How does an antibody grip a helical surface crowded with charge? The site considered here, on an Hpt domain-containing protein from Sunxiuqinia elliptica, mixed many acidic side chains with a few basic ones, and burying such groups means replacing the water around them. None of these binders was made or assayed; structures and outcomes alike were computed.

Target sequence: MSNKKNITSYSLKTVRAFAQDDEQSLRLILQSFVSSSQENLQRLKHDLKEGDSDELAELAHKMLAMFRQLEADEIVQLLKQLEEKNTPFEQREARAQQVIPLIEQLLQEIKTSYQLH

Starting antibody Fv: VH: EVQLQESGPSLVKPSQTLSLTCSVTGDSVTSGIWSWIRKFPGNKLEYMGYINYRGSTFYHPSLKSRISITRDTSKNQYYLQLNSVTTEDTATYYCARNSGKYWGQGTSVTVSS VL: DIVLTQSPATLSVTPGDSVSLSCRASQSVLILLHWYQQKSHESPRLLIKYASTLESGIPSRFSGSGSGTDFTLSINSVETEDFGMYFCQQKLSDPYTFGGGTKLEIK

This is the structural model for those sequences.
Amino acid sequence: MSNKKNITSYSLKTVRAFAQDDEQSLRLILQSFVSSSQENLQRLKHDLKEGDSDELAELAHKMLAMFRQLEADEIVQLLKQLEEKNTPFEQREARAQQVIPLIEQLLQEIKTSYQLH
Amino acid sequence: EVQLQESGPSLVKPSQTLSLTCSVTGDSVTSGIWSWIRKFPGNKLEYMGYINYRGSTFYHPSLKSRISITRDTSKNQYYLQLNSVTTEDTATYYCARNSGKYWGQGTSVTVSS
Amino acid sequence: DIVLTQSPATLSVTPGDSVSLSCRASQSVLILLHWYQQKSHESPRLLIKYASTLESGIPSRFSGSGSGTDFTLSINSVETEDFGMYFCQQKLSDPYTFGGGTKLEIK
């Protein structure tokens, strides 16, 4: 069986520009992103457990701004679908099941590449 | 905007069943999570339980043998039943949307002979 | 059950003072900690959700911080309408629980 993992596309070009090519600044920005994203995942899983449509949409909206800066297009498209309150919650729940592992994989790759917590 | 209104008796005798209604306007009781919370004399708040968008319920373990939360989607209402009340159930009862954004005004219930 | 301990129980201040209210959890609640205000004869009002997110319509003088077990609600320059009870609530683990409250009163 293949050990190849699904890896979502992303780019650090914008984040590196903010860091002005300083490695310590880059690590601080990425650490902040990783920490905030881990907290948002905790919130996402909680909102799904409770079936809280309004909180899920608010959270998705918040997360969109962060992942757009990484040009993580697949994650962005799934988050847009979570944001849409007019979509039945079961469909949004299914999109969340798709996006969670993608976000976890992206965070793990960043943490490993930059030796973050 | 979403509004919640509690209704029911203000006085209930020990061993009877307390029945409260929450009437909801501005949103559907099938859209989100709808809670019952009570405030005891002395300002202690207790989260009693909820009913979610699928109609599933959660109850505080200390109340689980006596509590029921149900809904009527055609009336856009949800309900609290608390069986076998004692004076320790004297409190102000609130219905609330679980996000904490919307609360009813509260209804004072006294359990007394 | 997760116990939330709020301190101080009562805080007497003059309008214009800045204050901090503490909520400590008996075990980690991550960021699933919310703050409410309740004035006399009113229903609770959500101030801060998820430890630090200001609820829409709440004045910016309110802020929240913390994660895990130690949380703080801060009010910068208390106004006369801010006097009342303040409660924290955790929503990590069933049953959801409230703290015992802090009374903010005029000195």

The prefixes H: and L: mark the heavy and light chains, and unprefixed residues belong to the target. Numbering runs sequentially along each chain. Each variant was built on the current lead, initially the starting design.

The first variant combined H:tyrosine 53 to phenylalanine with L:lysine 49 to asparagine. Think of the pair as a predicted downgrade to binding. H:Tyr53 had rested against Gly51 and Phe89, while L:Lys49 had formed salt bridges with Glu55 and Glu58. No reliable pose emerged, so the loss of those bridges was only a possible cause.

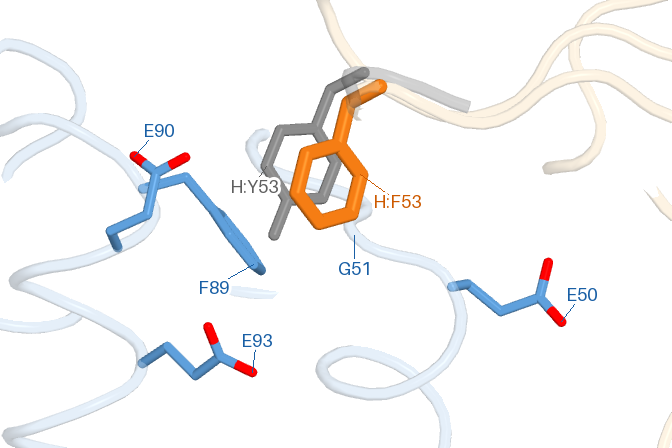
H:tyrosine 53 to phenylalanine, with the old side chain gray, the new one orange, and target residues including Gly51 and Phe89 blue. Here and below, any dashes link polar atoms that lie close in one sampled model; the text counts only contacts that most of the models share.

The outcome of H:isoleucine 33 to phenylalanine with H:arginine 54 to glycine was a predicted loss of binding. H:Ile33 had lain against Glu50, and H:Arg54 had paired with Glu93. Glycine could not replace that charge, but the pose was uncertain and neither edit could be singled out.

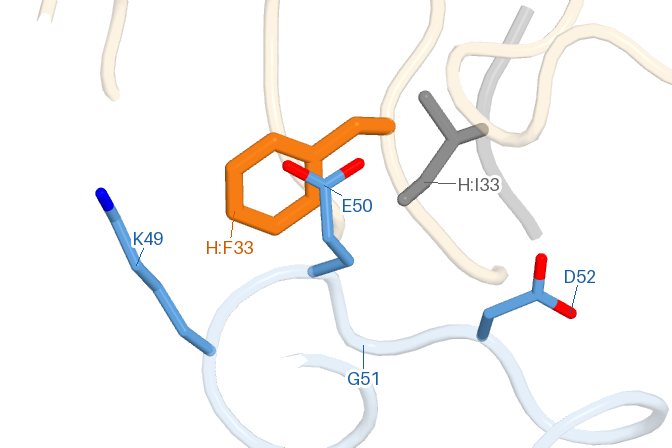
H:isoleucine 33 to phenylalanine, with Glu50 and Gly51.

Against the current lead, H:isoleucine 33 to arginine, H:serine 99 to aspartate and L:leucine 32 to phenylalanine together won on predicted binding by a wide margin. H:Arg33 added a salt bridge to Glu50 and hydrogen bonds to the backbone of Lys49 and Glu50. H:Asp99 pressed against Asp52, which serine had only grazed, and L:Phe32 extended leucine's contact with His46 to Gln42 and Arg43. Charge pairing and broader packing plausibly both helped. All three edits were carried forward.

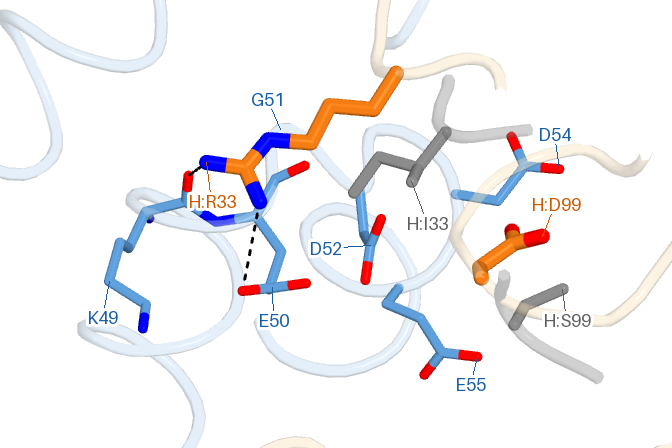
H:isoleucine 33 to arginine and H:serine 99 to aspartate, with Lys49, Glu50 and Asp52.

With H:aspartate 99 to tyrosine, modelled engagement with the target faded sharply. Aspartate had fitted against Asp52, close to Asp54 and Glu55. A bulky ring may not have suited that space, though there was no dependable pose to confirm it.

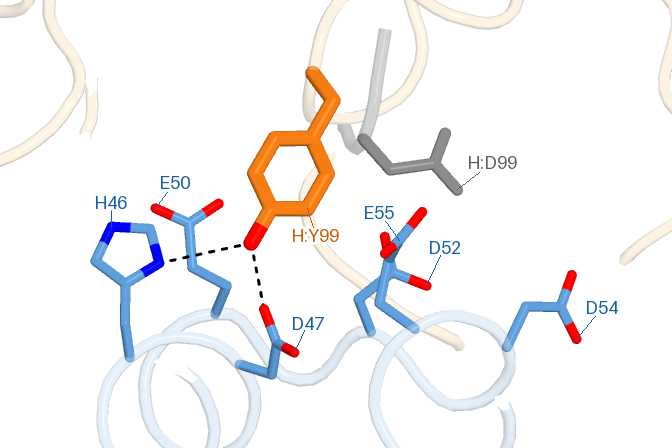
H:aspartate 99 to tyrosine, with Asp52, Asp54 and Glu55.

After L:phenylalanine 32 to histidine, the computed interaction lost strength against the current lead. Histidine kept the His46 contact but gave up Gln42 and Arg43, suggesting that a smaller, more polar ring covered this helix less well.

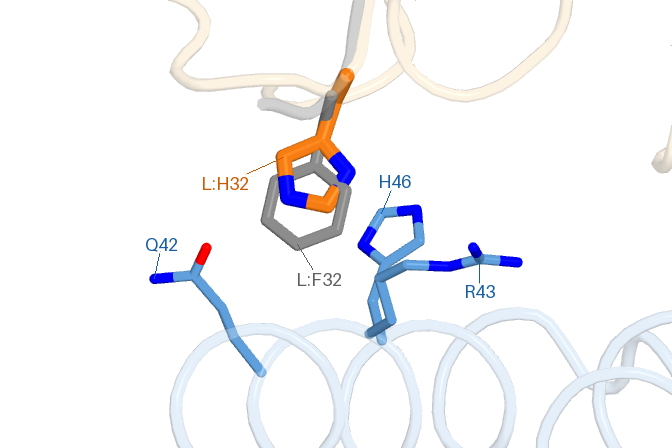
L:phenylalanine 32 to histidine, with Gln42, Arg43 and His46.

Think of H:asparagine 98 to glutamine, L:phenylalanine 32 to leucine and L:tyrosine 96 to arginine as a large predicted downgrade. H:Gln98 kept a hydrogen bond to Glu50 but lost the one to Asp52, and L:Leu32 reached only His46. L:Arg96 traded tyrosine's hydrogen bond and packing at Glu50 for a salt bridge. The new charge pair apparently could not offset the combined losses.

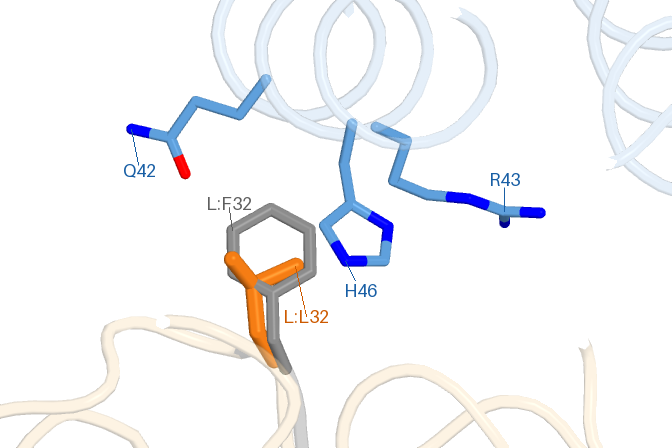
L:phenylalanine 32 to leucine, with Gln42, Arg43 and His46.

The outcome of H:aspartate 99 to asparagine was a large loss of predicted binding. Asparagine still lay against Asp52 and removed a negative charge near Asp54 and Glu55, which simple electrostatics would have favored. The contacts did not explain this result.

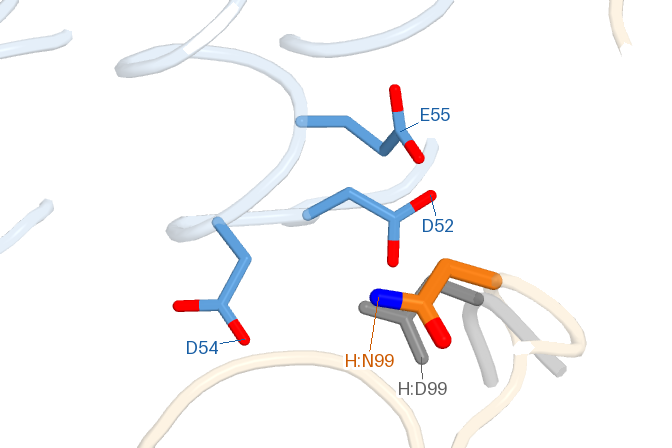
H:aspartate 99 to asparagine, with Asp52, Asp54 and Glu55.

Against the current lead, H:arginine 97 to phenylalanine lost heavily on computed binding. Arginine had formed a salt bridge with Asp54, which a neutral ring cannot supply. That was the probable cost, although the variant could not be placed with confidence.

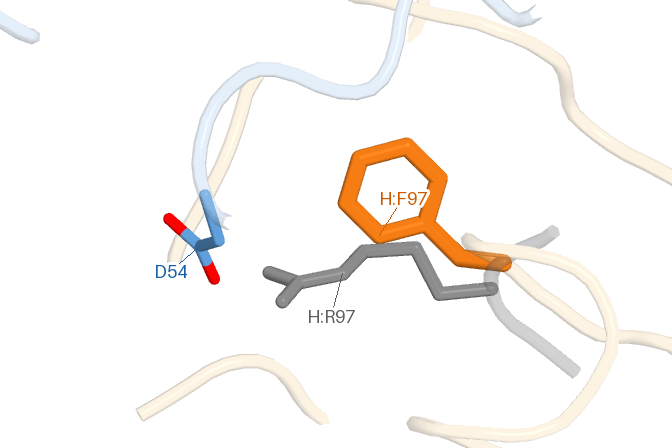
H:arginine 97 to phenylalanine, with Asp54.

With H:arginine 97 to asparagine and L:tyrosine 50 to glutamate, predicted engagement faded steeply. Besides removing the charged partner of Asp54, the pair replaced a ring that had leaned on Arg43 and hydrogen-bonded to Asp47. Glutamate might have repelled Asp47, but the new geometry was unresolved.

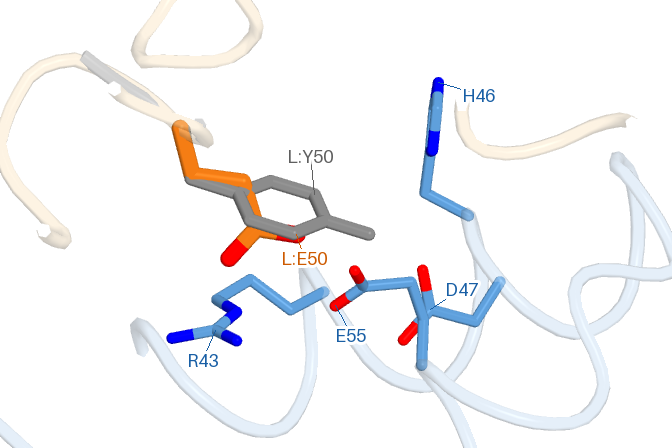
L:tyrosine 50 to glutamate, overlaid on the earlier design's pose, with Arg43 and Asp47.

After H:glycine 32 to glutamine, H:arginine 97 to asparagine and L:phenylalanine 32 to leucine, the modelled interaction lost much of its strength. H:Gly32 had only brushed Gly51, whereas the other two residues had held Asp54 and the patch around His46. Without a trustworthy pose, their shares of the loss remained unclear.

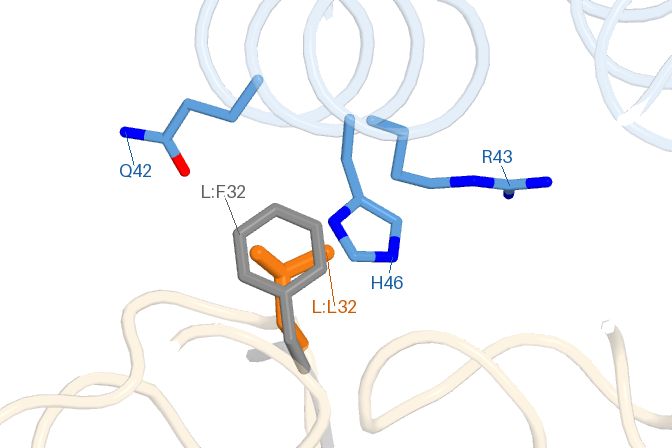
L:phenylalanine 32 to leucine, beside Gln42, Arg43 and His46.

Think of L:threonine 53 to phenylalanine as a downgrade to expected binding. Threonine had skimmed Arg43, and phenylalanine made only glancing contact with Glu39, Arg43 and Lys62. The edit perhaps left a hydrophobic ring poorly buried among charges.

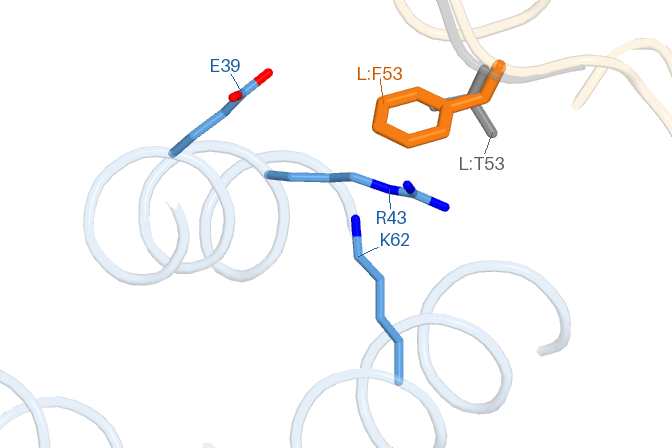
L:threonine 53 to phenylalanine, with Glu39, Arg43 and Lys62.

The outcome of H:arginine 97 to tyrosine was a large predicted loss of binding. No convincing pose was found. Like phenylalanine and asparagine at this position, tyrosine lacked a positive charge, supporting the inference that the bridge to Asp54 mattered.

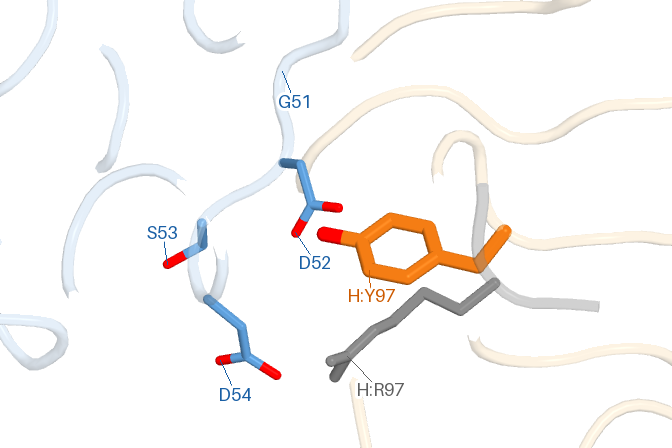
H:arginine 97 to tyrosine, with Asp52 and Asp54.

Against the current lead, H:tyrosine 53 to alanine with L:isoleucine 31 to phenylalanine won on predicted binding. Alanine gave up packing against Phe89 and a hydrogen bond to Glu93, while L:Phe31 added Gln42 to isoleucine's contacts with Glu39 and Arg43. Wider coverage of the helix may have outweighed the losses, but neither edit was tried alone. Both entered the current lead.

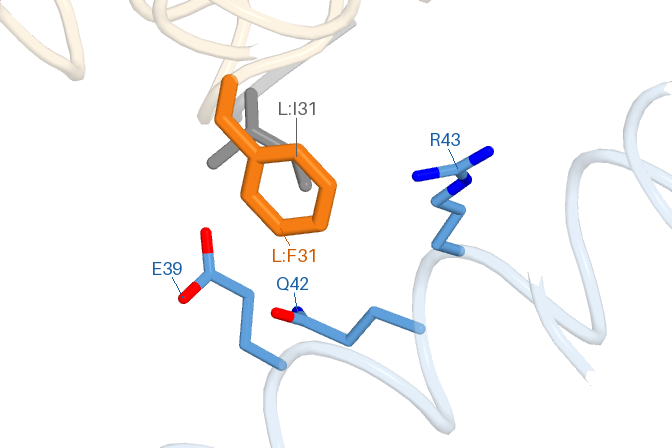
L:isoleucine 31 to phenylalanine, with Glu39, Gln42 and Arg43.

With H:arginine 33 to serine and L:tyrosine 50 to phenylalanine, modelled engagement remained about steady. H:Ser33 lost the Glu50 salt bridge but hydrogen-bonded to the backbone of Glu50 and Gly51. L:Phe50 lost the Asp47 hydrogen bond, kept Arg43 and gained His46. New contacts seemingly balanced old ones, and the current lead was retained.

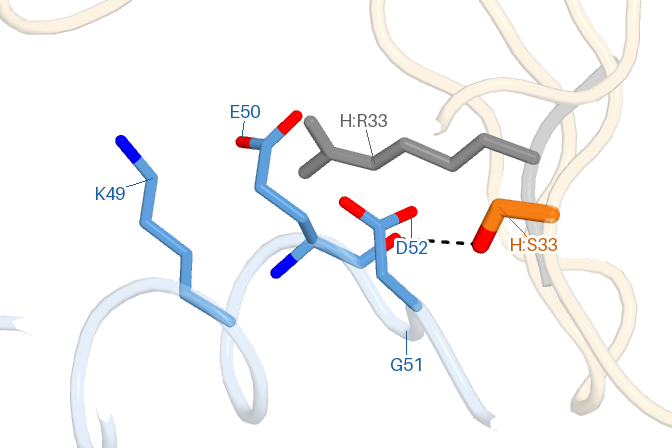
H:arginine 33 to serine, with Lys49, Glu50 and Gly51.

After L:lysine 91 to valine and L:leucine 92 to isoleucine, the computed interaction weakened greatly. L:Val91 preserved the backbone hydrogen bond to His46 but lost the salt bridge to Glu50, while L:Ile92, like leucine, hardly reached Lys49. Elsewhere, H:Asn98 lost hydrogen bonds and H:Lys101 lost its bridge to Glu58. Removing the lysine was the likelier cause, though it was not isolated.

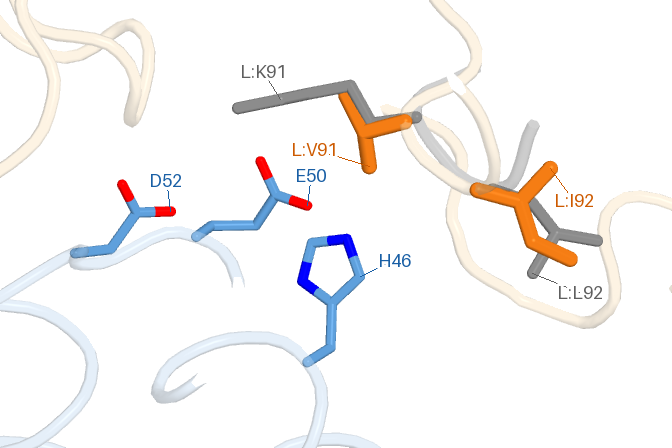
L:lysine 91 to valine and L:leucine 92 to isoleucine, with His46, Glu50 and Asp52.

Think of H:arginine 33 to isoleucine, H:aspartate 99 to serine and L:phenylalanine 31 to isoleucine as a major predicted downgrade. These reversions removed a salt bridge to Glu50, the aspartate's fit against Asp52 and the ring's contact with Gln42. The pose shifted and H:Asn98 lost its hydrogen bonds to Glu50 and Asp52, suggesting that these contacts depended on one another.

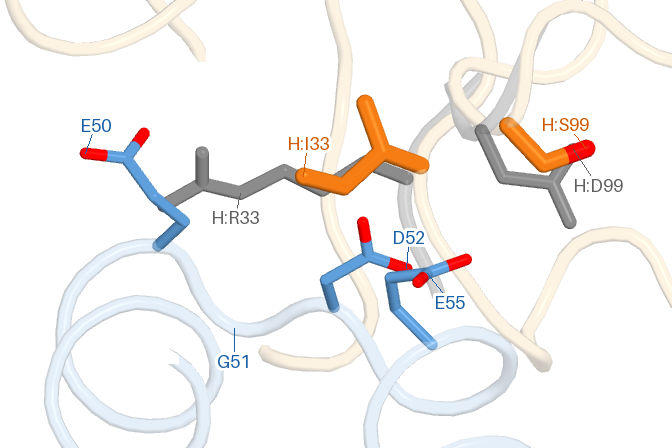
H:arginine 33 to isoleucine and H:aspartate 99 to serine, with the old binder overlaid on the new pose beside Glu50, Asp52 and Glu55.

The outcome of H:aspartate 99 to serine, L:phenylalanine 31 to isoleucine and L:phenylalanine 32 to leucine was a steep loss of expected binding. The aspartate had met Asp52, and the two rings had covered the helix from Glu39 to His46. Loosening both patches may have been responsible, but the pose was uncertain.

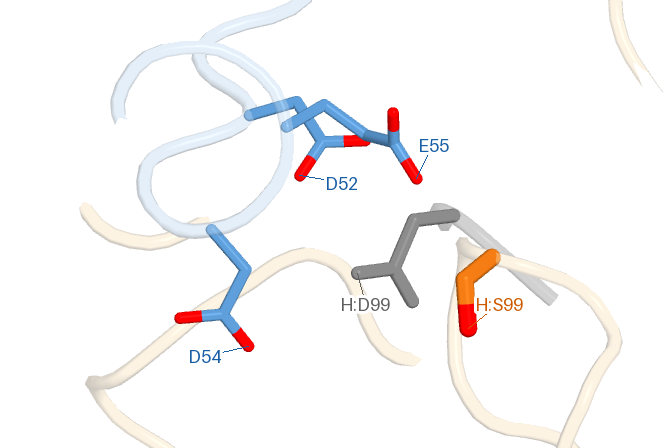
H:aspartate 99 to serine, with Asp52, Asp54 and Glu55.

Against the current lead, L:proline 95 to leucine won on predicted binding and was kept. Neither residue touched the target consistently. Neighboring L:Asp94 gained a salt bridge to Lys49, although it also approached Glu50, and H:Asn98 lost a hydrogen bond to the Glu50 backbone. Replacing the rigid proline may have helped indirectly by letting the loop adjust.

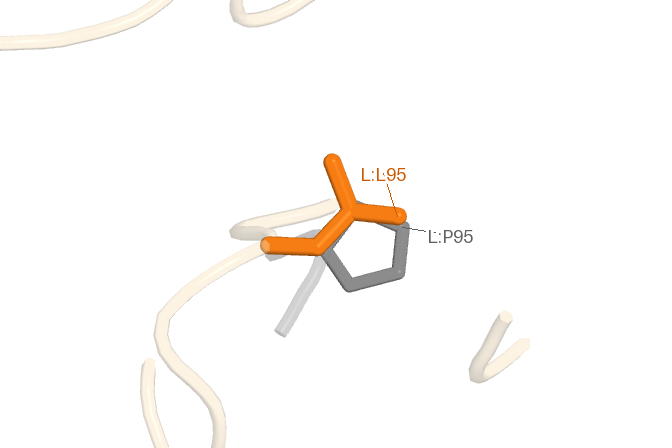
L:proline 95 to leucine, with no target residue near enough to show.

That variant was the best overall, with a confidently modelled interface and far better predicted binding than the start. It carried H:Arg33, H:Ala53, H:Asp99, L:Phe31, L:Phe32 and L:Leu95.

Final sequence: VH: EVQLQESGPSLVKPSQTLSLTCSVTGDSVTSGRWSWIRKFPGNKLEYMGYINARGSTFYHPSLKSRISITRDTSKNQYYLQLNSVTTEDTATYYCARNDGKYWGQGTSVTVSS VL: DIVLTQSPATLSVTPGDSVSLSCRASQSVLFFLHWYQQKSHESPRLLIKYASTLESGIPSRFSGSGSGTDFTLSINSVETEDFGMYFCQQKLSDLYTFGGGTKLEIK

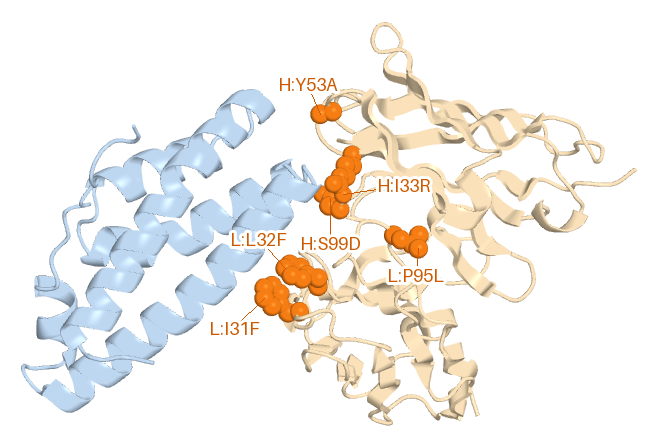
The final complex, with the target pale blue, the binder pale orange and side chains that differ from the start as orange spheres.

The predictions favored a binder that met this target's acids with positive charges and hydrogen-bond donors. The clearest case was arginine at H:97, facing Asp54. Glu50 was surrounded by H:Arg33, H:Asn98, L:Lys91 and L:Tyr96, although serine served at H:33 in one paired edit. L:Lys49, H:Lys101 and H:Arg54 between them paired with Glu55, Glu58 and Glu93. Along Gln42, Arg43 and His46, the preference was for aromatic packing, with phenylalanine at L:31 and L:32 and tyrosine, or possibly phenylalanine, at L:50. Leucine was favored over proline at L:95, and aspartate was preferred at H:99 despite its acidic neighbors.

The edits to avoid, by these predictions, were neutral replacements for H:Arg97, asparagine or tyrosine at H:99, histidine at L:32 and phenylalanine at the peripheral L:53. Removing the charges of L:Lys49, L:Lys91 or H:Arg54 also looked unfavorable, though that evidence came only from combined edits.